# Side-chain substitutions in a nanobody designed against a Paracoccus RelE/ParE toxin

The target is a RelE/ParE family toxin of a type II toxin-antitoxin system from Paracoccus, and the sequence used may represent only one domain of it. The site is a largely helical surface that mixes hydrophobic and charged side chains, and the binder is a 114-residue nanobody (VHH). Nothing here rests on binding measurements: every structure and every effect is a prediction.

Target sequence: MGHILSEPAEEDYLQLYIEGVALFGRRQAEAYLDRLDRVLDLIGDNPLLGAVRGHLPGAPRSHLAGSHVILWDVAPDGTAFILRIRHQREDWQG

Starting nanobody: QVQLVETGGGLVQPGGSLRLSCTASGFTSSSYLITWYRQAPGKQRELVAVIRRRREVTNYTDSVRGRFTISRDNTKNMVYLQMNSLKPEDTAVYYCNVAGSDSWGQGTQVTVSS

Backbone model:
């Protein structure tokens, strides 16, 4: 098992880094990404973790990482397929 | 210990192109992002572009999006910055770096001037 980032999730990840550097500087942005990576690894090791978001298309699973929510599906082989990494107060509800 | 060497800078006219190269060695398991920064005289160093070390997924700051392209060749531990449609405000020393490294190379000067 493990995790794979979708192309949109990869772009979310890098945008998070760019915004973090602009707002808080390089060191804080890197520390935040290190924490995010640890949560992604946890999800990859425990793909049935988190809350099922039945109200969203495809009923993805979700988990918090800092100020962001990670959304993923579980593939038939047990791989956590990361769909999005969104700020908890923004577009992931839609 | 990460070691970084930037090359490819030079003097170009507005609208011109340059390709910068970065040789990076001594990666650790935590060195997952490779970046280009730039620093103009009297200004703080600013992020320009970022690429994931193991995948060709990229992102850019708004000031260079659509004009600059970051890419890599993992077989040679090389990272590139293709700079097109250069403007005078792109004049700076350009540095590559990796996440988690406090070491910086000497950089490579890009000067965009008529």
């Amino acid at each position: 098992m493990g995790h794979i980032l979708s192309e949109p999730a990869e772009e979310d990840y890098l945008q998070l880094y760019i915004e973090g550097v602009a707002l808080f500087g390089r060191r804080q942005a890197e520390a935040y990404l290190d924490r995010l990576d640890r949560v992604l690894d946890l999800i990859g090791d425990n793909p049935l973790l988190g809350a099922v978001r039945g109200h969203l298309p495809g009923a993805p699973r979700s988990h918090l990482a800092g100020s962001h929510v990670i959304l993923w599906d579980v593939a038939p082989d047990g791989t956590a397929f990361i769909l999005r990494i969104r700020h908890q107060r923004e577009d992931w509800q839609g | 210990q990460v070691q970084l060497v930037e090359t490819g800078g030079g003097l170009v006219q507005p609208g011109g192109s340059l390709r910068l190269s970065c040789t990076a060695s001594g990666f650790t398991s935590s060195s997952y992002l490779i970046t280009w920064y730039r620093q103009a005289p009297g200004k703080q160093r600013e992020l320009v572009a970022v690429i994931r070390r193991r995948r060709e997924v990229t992102n850019y700051t708004d000031s260079v999006r659509g004009r600059f392209t970051i890419s890599r060749d993992n077989t040679k531990n090389m990272v590139y910055l293709q700079m097109n449609s250069l403007k005078p405000e792109d004049t700076a020393v350009y540095y590559c770096n990796v996440a988690g490294s406090d070491s910086w190379g000497q950089g490579t000067q890009v000067t965009v001037s008529s």

Residues are numbered sequentially along each chain, not by an antibody scheme. In the starting model, the binder's CDR1 lies against target Y13 and Y17, and CDR2 meets target E10, L14, Q15 and I18. The CDR3 backbone hydrogen-bonds to target R26 and E30, while framework residues cover target Y17, I18, V21 and R26. Each variant is built on the running best and compared with it.

## T35N and A99G

Once T35N and A99G are made, the predicted interaction with the target is undermined. Binder T35, in CDR1, rests against target Y17, and A99, in CDR3, only grazes target R26 and E30. The variant has no reliable pose. A more polar neighbor for the tyrosine ring or a more flexible CDR3 could be responsible, and the starting design remains the running best.

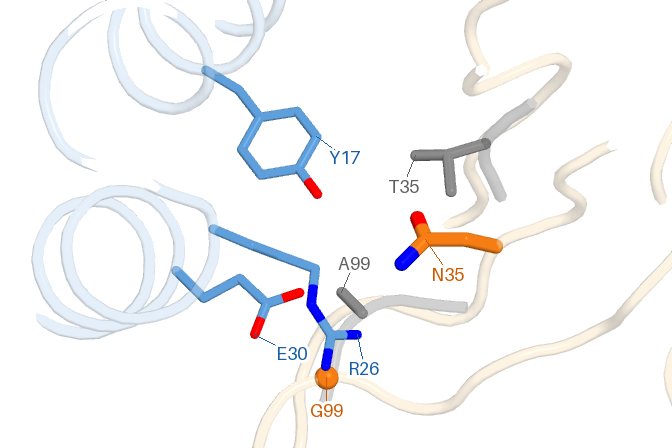
T35N and A99G near target Y17, R26 and E30, with old side chains in gray, new ones in orange and target residues in blue. These views use one predicted model apiece and draw its polar contacts as dashes; the text follows the consensus of the predictions, so the two can differ.

## Y32E and R54T

The change to Y32E and R54T tightens the binder's modelled hold on the target. Position 32, in CDR1, gives up its packing against target Y13, and position 54, in CDR2, makes no lasting contact as either residue. Elsewhere, binder N59 gains a hydrogen bond to the backbone of target E11, while binder Y37 loses its bond to target Y17. These contacts do not explain the gain. Both substitutions are carried forward.

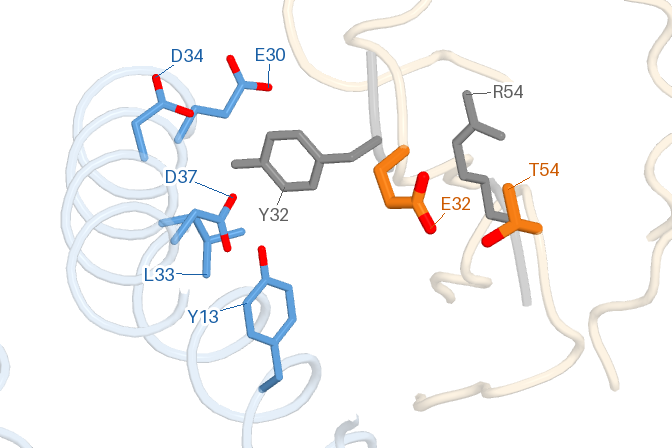
Y32E and R54T, with target Y13, E30, D34 and D37.

## L33F, T35Y and N97D

Per the model, combining L33F, T35Y and N97D probably lowers affinity sharply. In the running best, binder L33 packs against target Y17, T35 just reaches the same ring, and N97 brushes target R26. The variant cannot be placed with confidence. Two new aromatic side chains may overcrowd the space around Y17, although the aspartate could also contribute. None is kept.

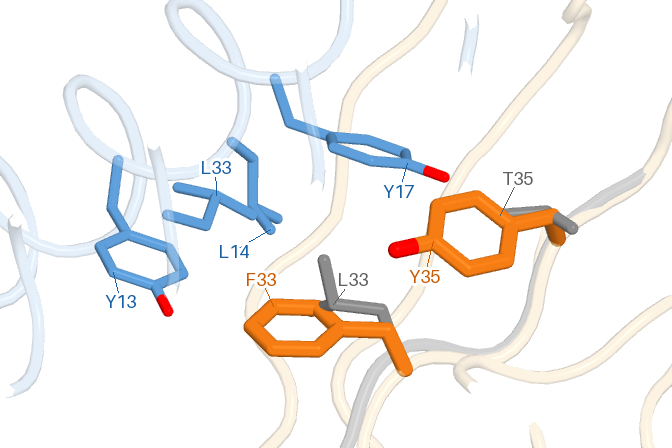
L33F and T35Y laid onto the earlier design's pose, with target Y13, L14, Y17 and L33.

## R55K, V57E and N97Q

For R55K, V57E and N97Q, predicted affinity shows no real departure from the running best. In CDR2, lysine preserves the salt bridge from position 55 to target E10. Binder E57 loses the valine's contact with target L14 and brings a like charge close to E10, whereas Q97, in CDR3, packs more fully against target R26. Gains and losses may cancel, and the running best is unchanged.

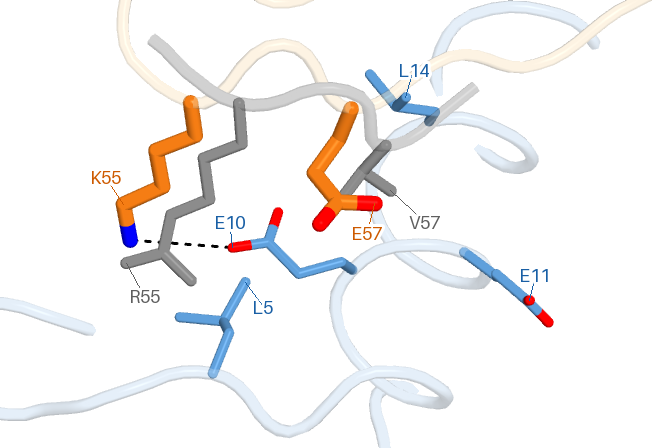
V57E and R55K, with target L5, E10, E11 and L14.

## R52E and G100A

The R52E and G100A variant's computed affinity decreases steeply, and no dependable pose emerges. Binder R52, in CDR2, forms a salt bridge with target E10, so a glutamate here would plausibly turn attraction into repulsion. Binder G100 hydrogen-bonds to target E30 through its backbone, which alanine could in principle also do. The charge reversal is the likelier cause, though it is not tested alone. The pair is discarded.

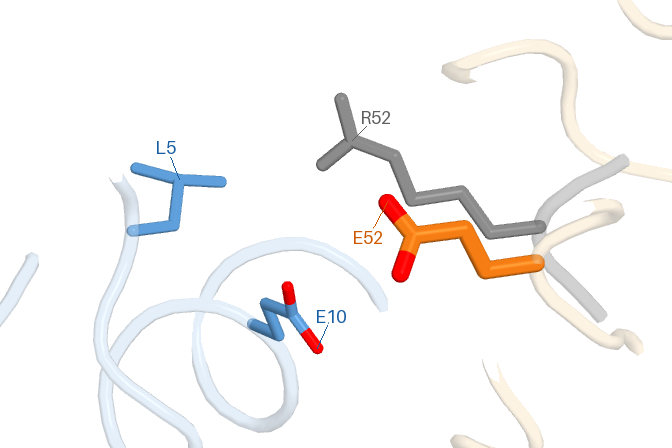
R52E, with target L5 and E10.

## A99I and G100F

It would seem that A99I and G100F leave predicted affinity higher. Binder I99 keeps the alanine's contact with target E30 and extends to Y17. F100 retains the backbone hydrogen bond to E30 and lays its ring against target E30 and D34. Binder Y37 also recovers its bond to target Y17, and W104 packs against target R26, although N59 loses its bond to the target E11 backbone. The larger CDR3 side chains probably bury helix surface that alanine and glycine leave open. Both enter the running best.

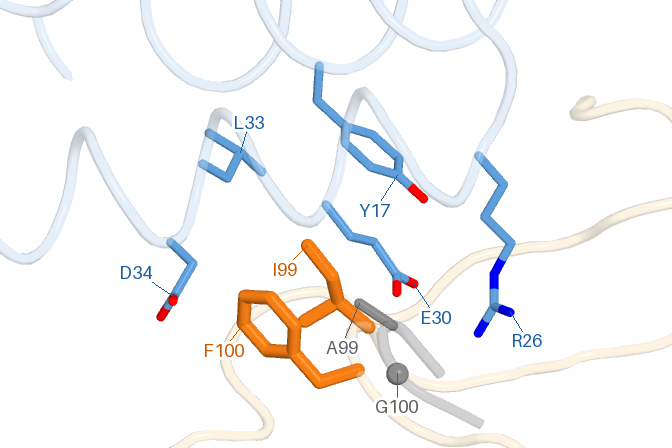
A99I and G100F, with target Y17, R26, E30, L33 and D34.

## L33G, R55F and N97Q

With L33G, R55F and N97Q in place, the modelled interaction is severely weakened and the pose becomes uncertain. Glycine removes a side chain that packs against target Y13, L14 and Y17. Phenylalanine can reproduce neither the salt bridge from binder R55 to target E10 nor its hydrogen bond to the target L5 backbone. N97Q, at the edge of target R26, appeared earlier in a neutral variant, so suspicion falls on the other two. The running best stands.

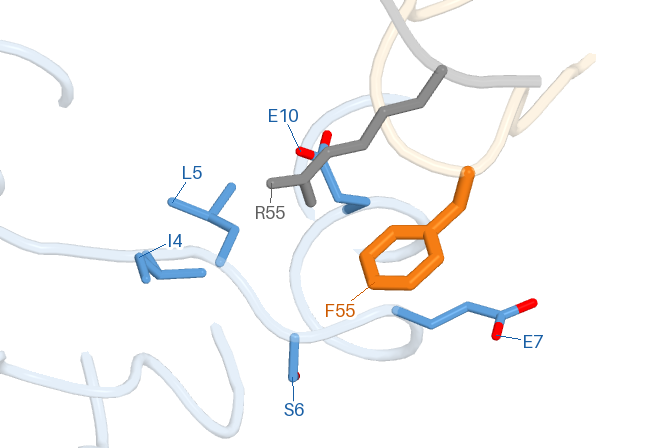
R55F, with target I4, L5, S6, E7 and E10.

## L33Y and N59L

Introducing L33Y and N59L loosens the binder's predicted hold. Binder Y33 still packs against target Y13 and L14, and trades contact with Y17 for a hydrogen bond to E10. In CDR2, L59 keeps the asparagine's packing against target L14 and I18 but cannot hydrogen-bond to Q15. That missing bond may outweigh the new one, but this pair cannot separate the two effects. It is not adopted.

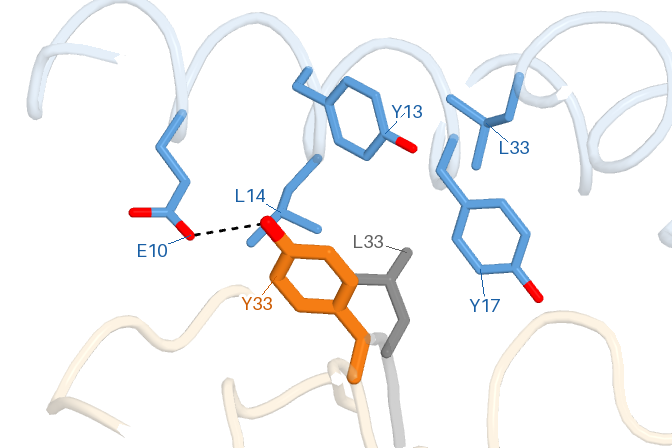
Binder substitution L33Y, with target E10, Y13, L14, Y17 and L33.

## V50Y and T58M

According to the model, V50Y with T58M probably reduces affinity by a wide margin. Both lie in CDR2, where V50 sits against target L14 and I18 and T58 scarcely reaches L14. No convincing pose is found. A tyrosine may be too large for the space valine fills, holding the surfaces apart. Neither substitution is retained.

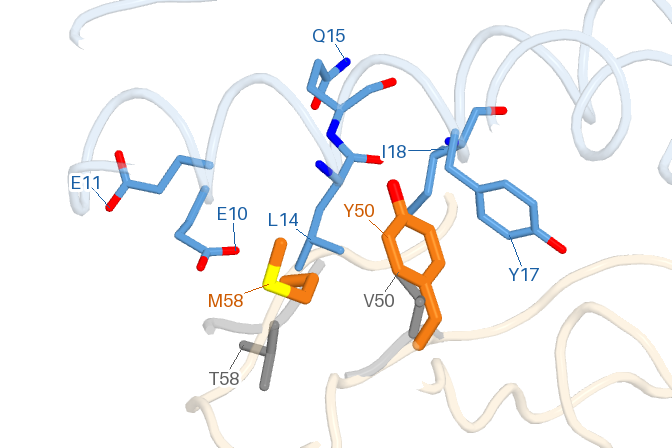
V50Y and T58M laid onto the earlier design's pose, with target L14, Q15, Y17 and I18.

## E32R, L33Y and V57I

The combination of E32R, L33Y and V57I is a predicted improvement over the running best. Where the glutamate had no stable partner, binder R32 hydrogen-bonds to target Y13 and forms a salt bridge with D37. Y33 again hydrogen-bonds to target E10 and packs against E10, Y13 and L14. I57 keeps the valine's contacts with target E10 and E11, and exchanges L14 for E7.

A positive charge and a hydroxyl donor both suit this acidic surface. The result also shows that Y33 is acceptable in a design that keeps N59, which points toward N59L as the earlier liability without proving it. All three substitutions are carried forward.

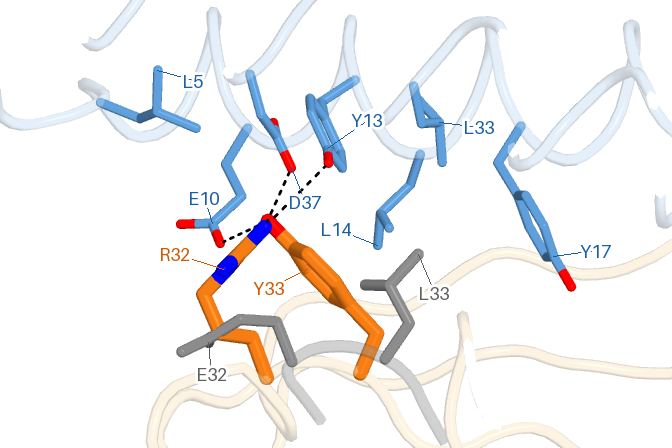
L33Y and E32R, with target E10, Y13, L14, Y17 and D37.

## R52A and S101N

The R52A and S101N variant's predicted affinity increases. Binder A52 gives up the salt bridge to target E10 and only skims E10 and L14, while N101, in CDR3, keeps the serine's backbone hydrogen bond to target R26. Binder R55 gains a hydrogen bond to the target L5 backbone and V98 a backbone bond to target R26, whereas D102 loses a salt bridge with R26.

With binder Y33 and R55 already engaging E10, R52 may be redundant or may crowd its neighbors. The earlier R52E result could then reflect the added negative charge more than the missing arginine. Both substitutions join the running best.

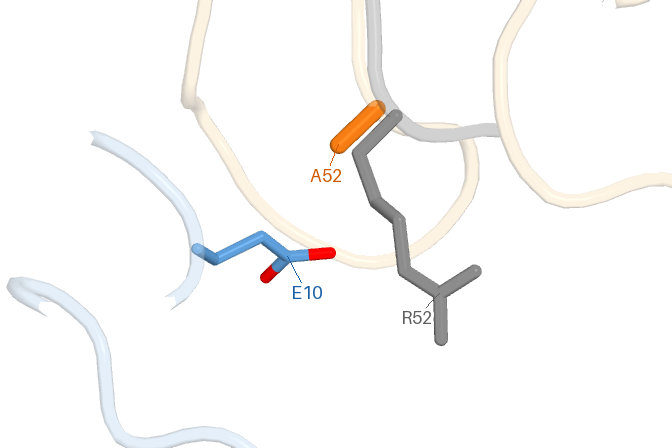
R52A, with target E10.

## I99S and F100I

It appears that I99S and F100I leave computed affinity much lower, with no trustworthy pose. Serine is too small and polar to replace the packing of binder I99 against target Y17 and E30. Isoleucine, branched close to the backbone, may be unable to cover target E30, L33 and D34 as the ring of F100 does. The running best keeps I99 and F100.

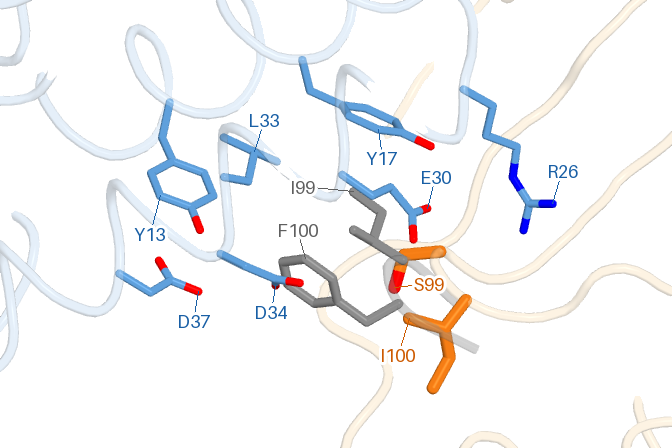
F100I and I99S, with target Y17, E30, L33 and D34.

## T35A and I99R

Once T35A and I99R are introduced, the predicted interaction is greatly impaired. Both positions lose their packing against target Y17. Binder R99 instead hydrogen-bonds to target Y13 and forms salt bridges with D34 and D37. Meanwhile, binder Y33 shifts from target E10 toward Y17, and F100 loses target L33. The new charge pairs apparently fail to repay the disturbed packing, and the variant is set aside.

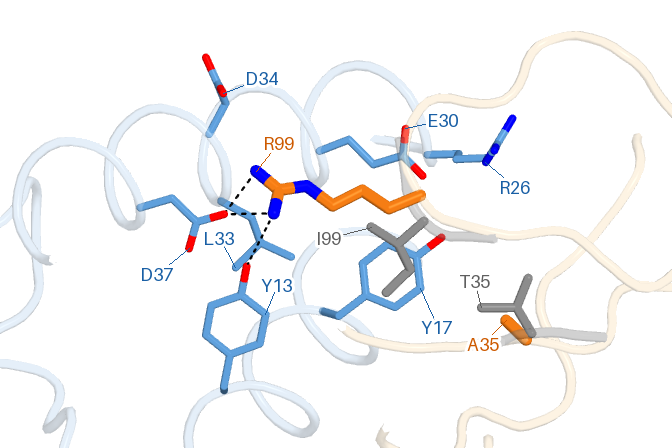
I99R and T35A, with target Y13, Y17, D34 and D37.

## R55G and N59D

Changing to R55G and N59D makes the modelled hold far looser. In the running best, binder R55 hydrogen-bonds to the backbone of target L5 and S6, packs against E7 and pairs with E10. Glycine maintains none of this. Binder D59 still touches target I18 but loses the hydrogen bond to Q15, and adds negative charge near an acidic helix. Either loss could explain the decline, and neither substitution is kept.

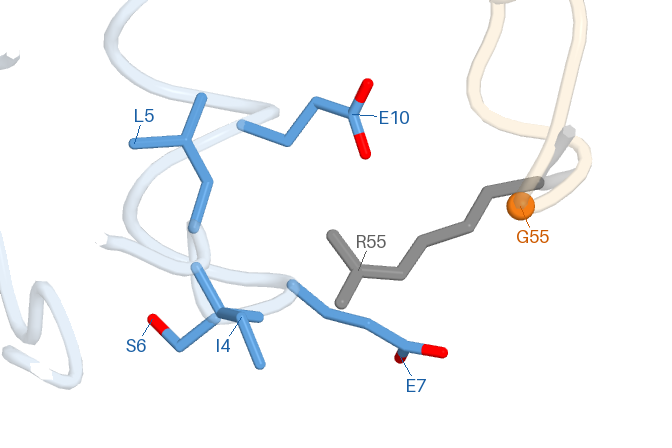
R55G, with target L5, S6, E7 and E10.

## R55F and N59S

Per the model, R55F with N59S probably causes a large drop in affinity. Binder F55 packs against target S6, E7 and E10 but lacks the arginine's salt bridge and hydrogen bonds. S59 touches target L14 and I18 without bonding to Q15. Both positions stay in contact, which suggests that packing alone cannot replace their polar interactions. The running best is unchanged.

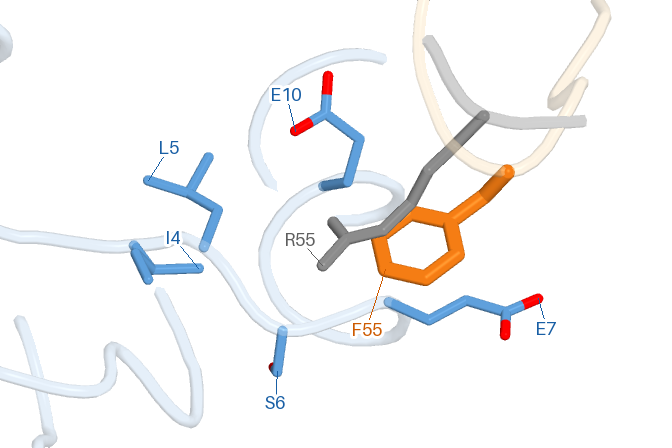
R55F, with target L5, S6, E7 and E10.

## V50F and V98P

For V50F and V98P, the prediction is a steep decline from the running best, and the variant has no well-defined pose. Phenylalanine again puts a ring where binder V50 fits against target L14 and I18. Proline restricts the CDR3 backbone at position 98 and may disturb its hydrogen bond to target R26. Either could be disruptive, and both are dropped.

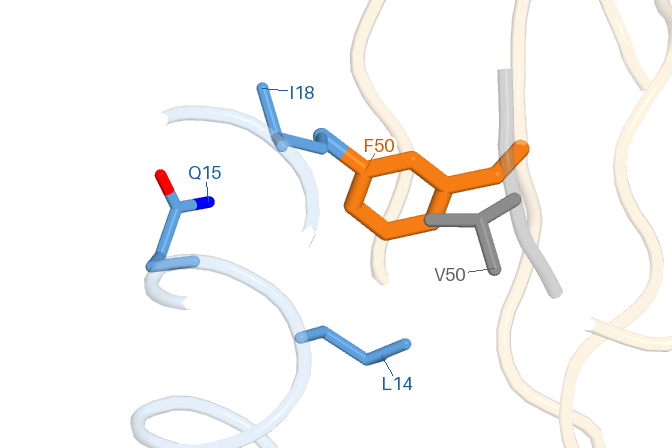
V50F, with target L14, Q15 and I18.

## V50Y and N59D

The V50Y and N59D variant's computed affinity decreases greatly, and its placement is unreliable. The substitutions add bulk against target L14 and I18 and replace the amide that bonds to target Q15. Each has appeared in another unfavorable pair, so their shares remain unresolved. The running best keeps V50 and N59.

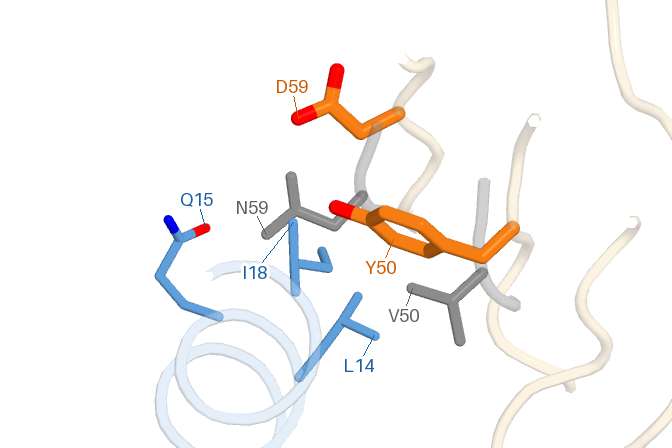
V50Y and N59D, with target L14, Q15 and I18.

## Y33S and N101T

It would seem that Y33S and N101T leave predicted affinity far lower. Binder S33 hardly reaches target L14, and the tyrosine's hydrogen bond to E10 and packing against E10 and Y13 disappear. T101 preserves the backbone bond to target R26, although binder V98 loses its own and D102 regains a salt bridge there. The gap left at position 33 is the more plausible cause. Neither substitution is retained.

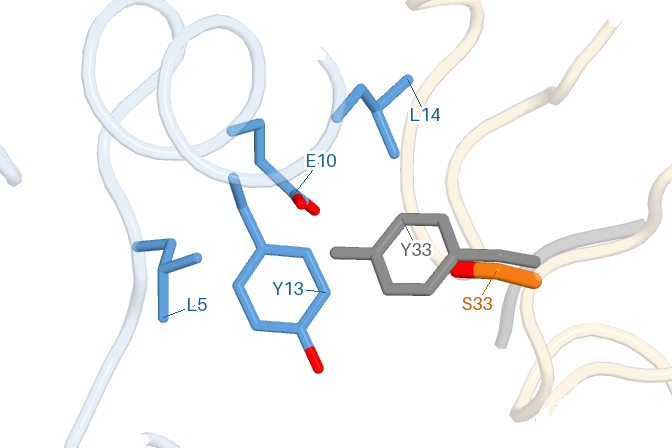
Y33S, with target E10, Y13 and L14.

## The resulting design

The best design overall is the one reached with R52A and S101N. Relative to the start it carries Y32R, L33Y, R52A, R54T, V57I, A99I, G100F and S101N. It is predicted to bind far better than the starting nanobody, and its interface is modelled with confidence.

Final nanobody: QVQLVETGGGLVQPGGSLRLSCTASGFTSSSRYITWYRQAPGKQRELVAVIARTREITNYTDSVRGRFTISRDNTKNMVYLQMNSLKPEDTAVYYCNVIFNDSWGQGTQVTVSS

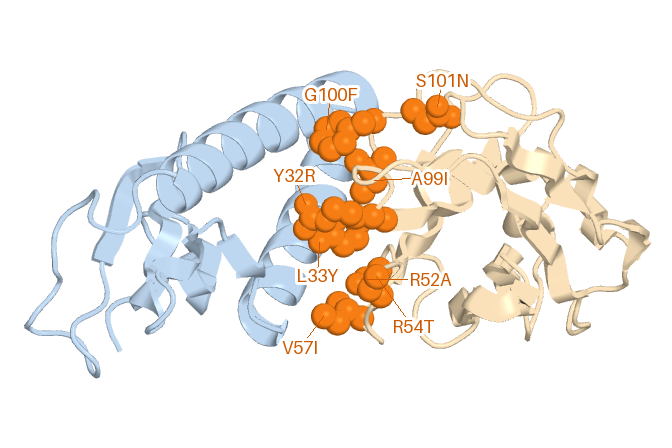
The final complex, with the target in pale blue, the binder in pale orange and side chains that differ from the start as orange spheres.

## What the target asks of a binder

Because every variant combines substitutions, preferences at single positions remain inferences. At the hydrophobic center, formed by target Y13, L14, Y17, I18 and V21, the predictions favor close-fitting side chains: T35, V50 and I99 on the binder, supported by framework Y37 and L47. Position 33 appears to need a substantial side chain, and tyrosine offers both packing and a hydrogen bond to target E10.

Around that center, the predictions favor a positive charge at binder position 55 facing target E10, with arginine also reaching the L5 and S6 backbone, and an asparagine at 59 for target Q15. Isoleucine at 57 fits against target E7, E10 and E11. In CDR3 they favor phenylalanine at 100, covering target E30, L33 and D34, and a backbone free to hydrogen-bond to R26 and E30, with framework W104 packed against R26.

The predictions disfavor aromatic rings at binder position 50, replacement of T35 or N59, very small residues at 33, glycine, serine or arginine at 99, loss of the charge at 55, and probably an acid at 52. Additional salt bridges are no guarantee of stronger predicted binding: the best design does without the one from position 52, and the one from R32 is not among its steady contacts.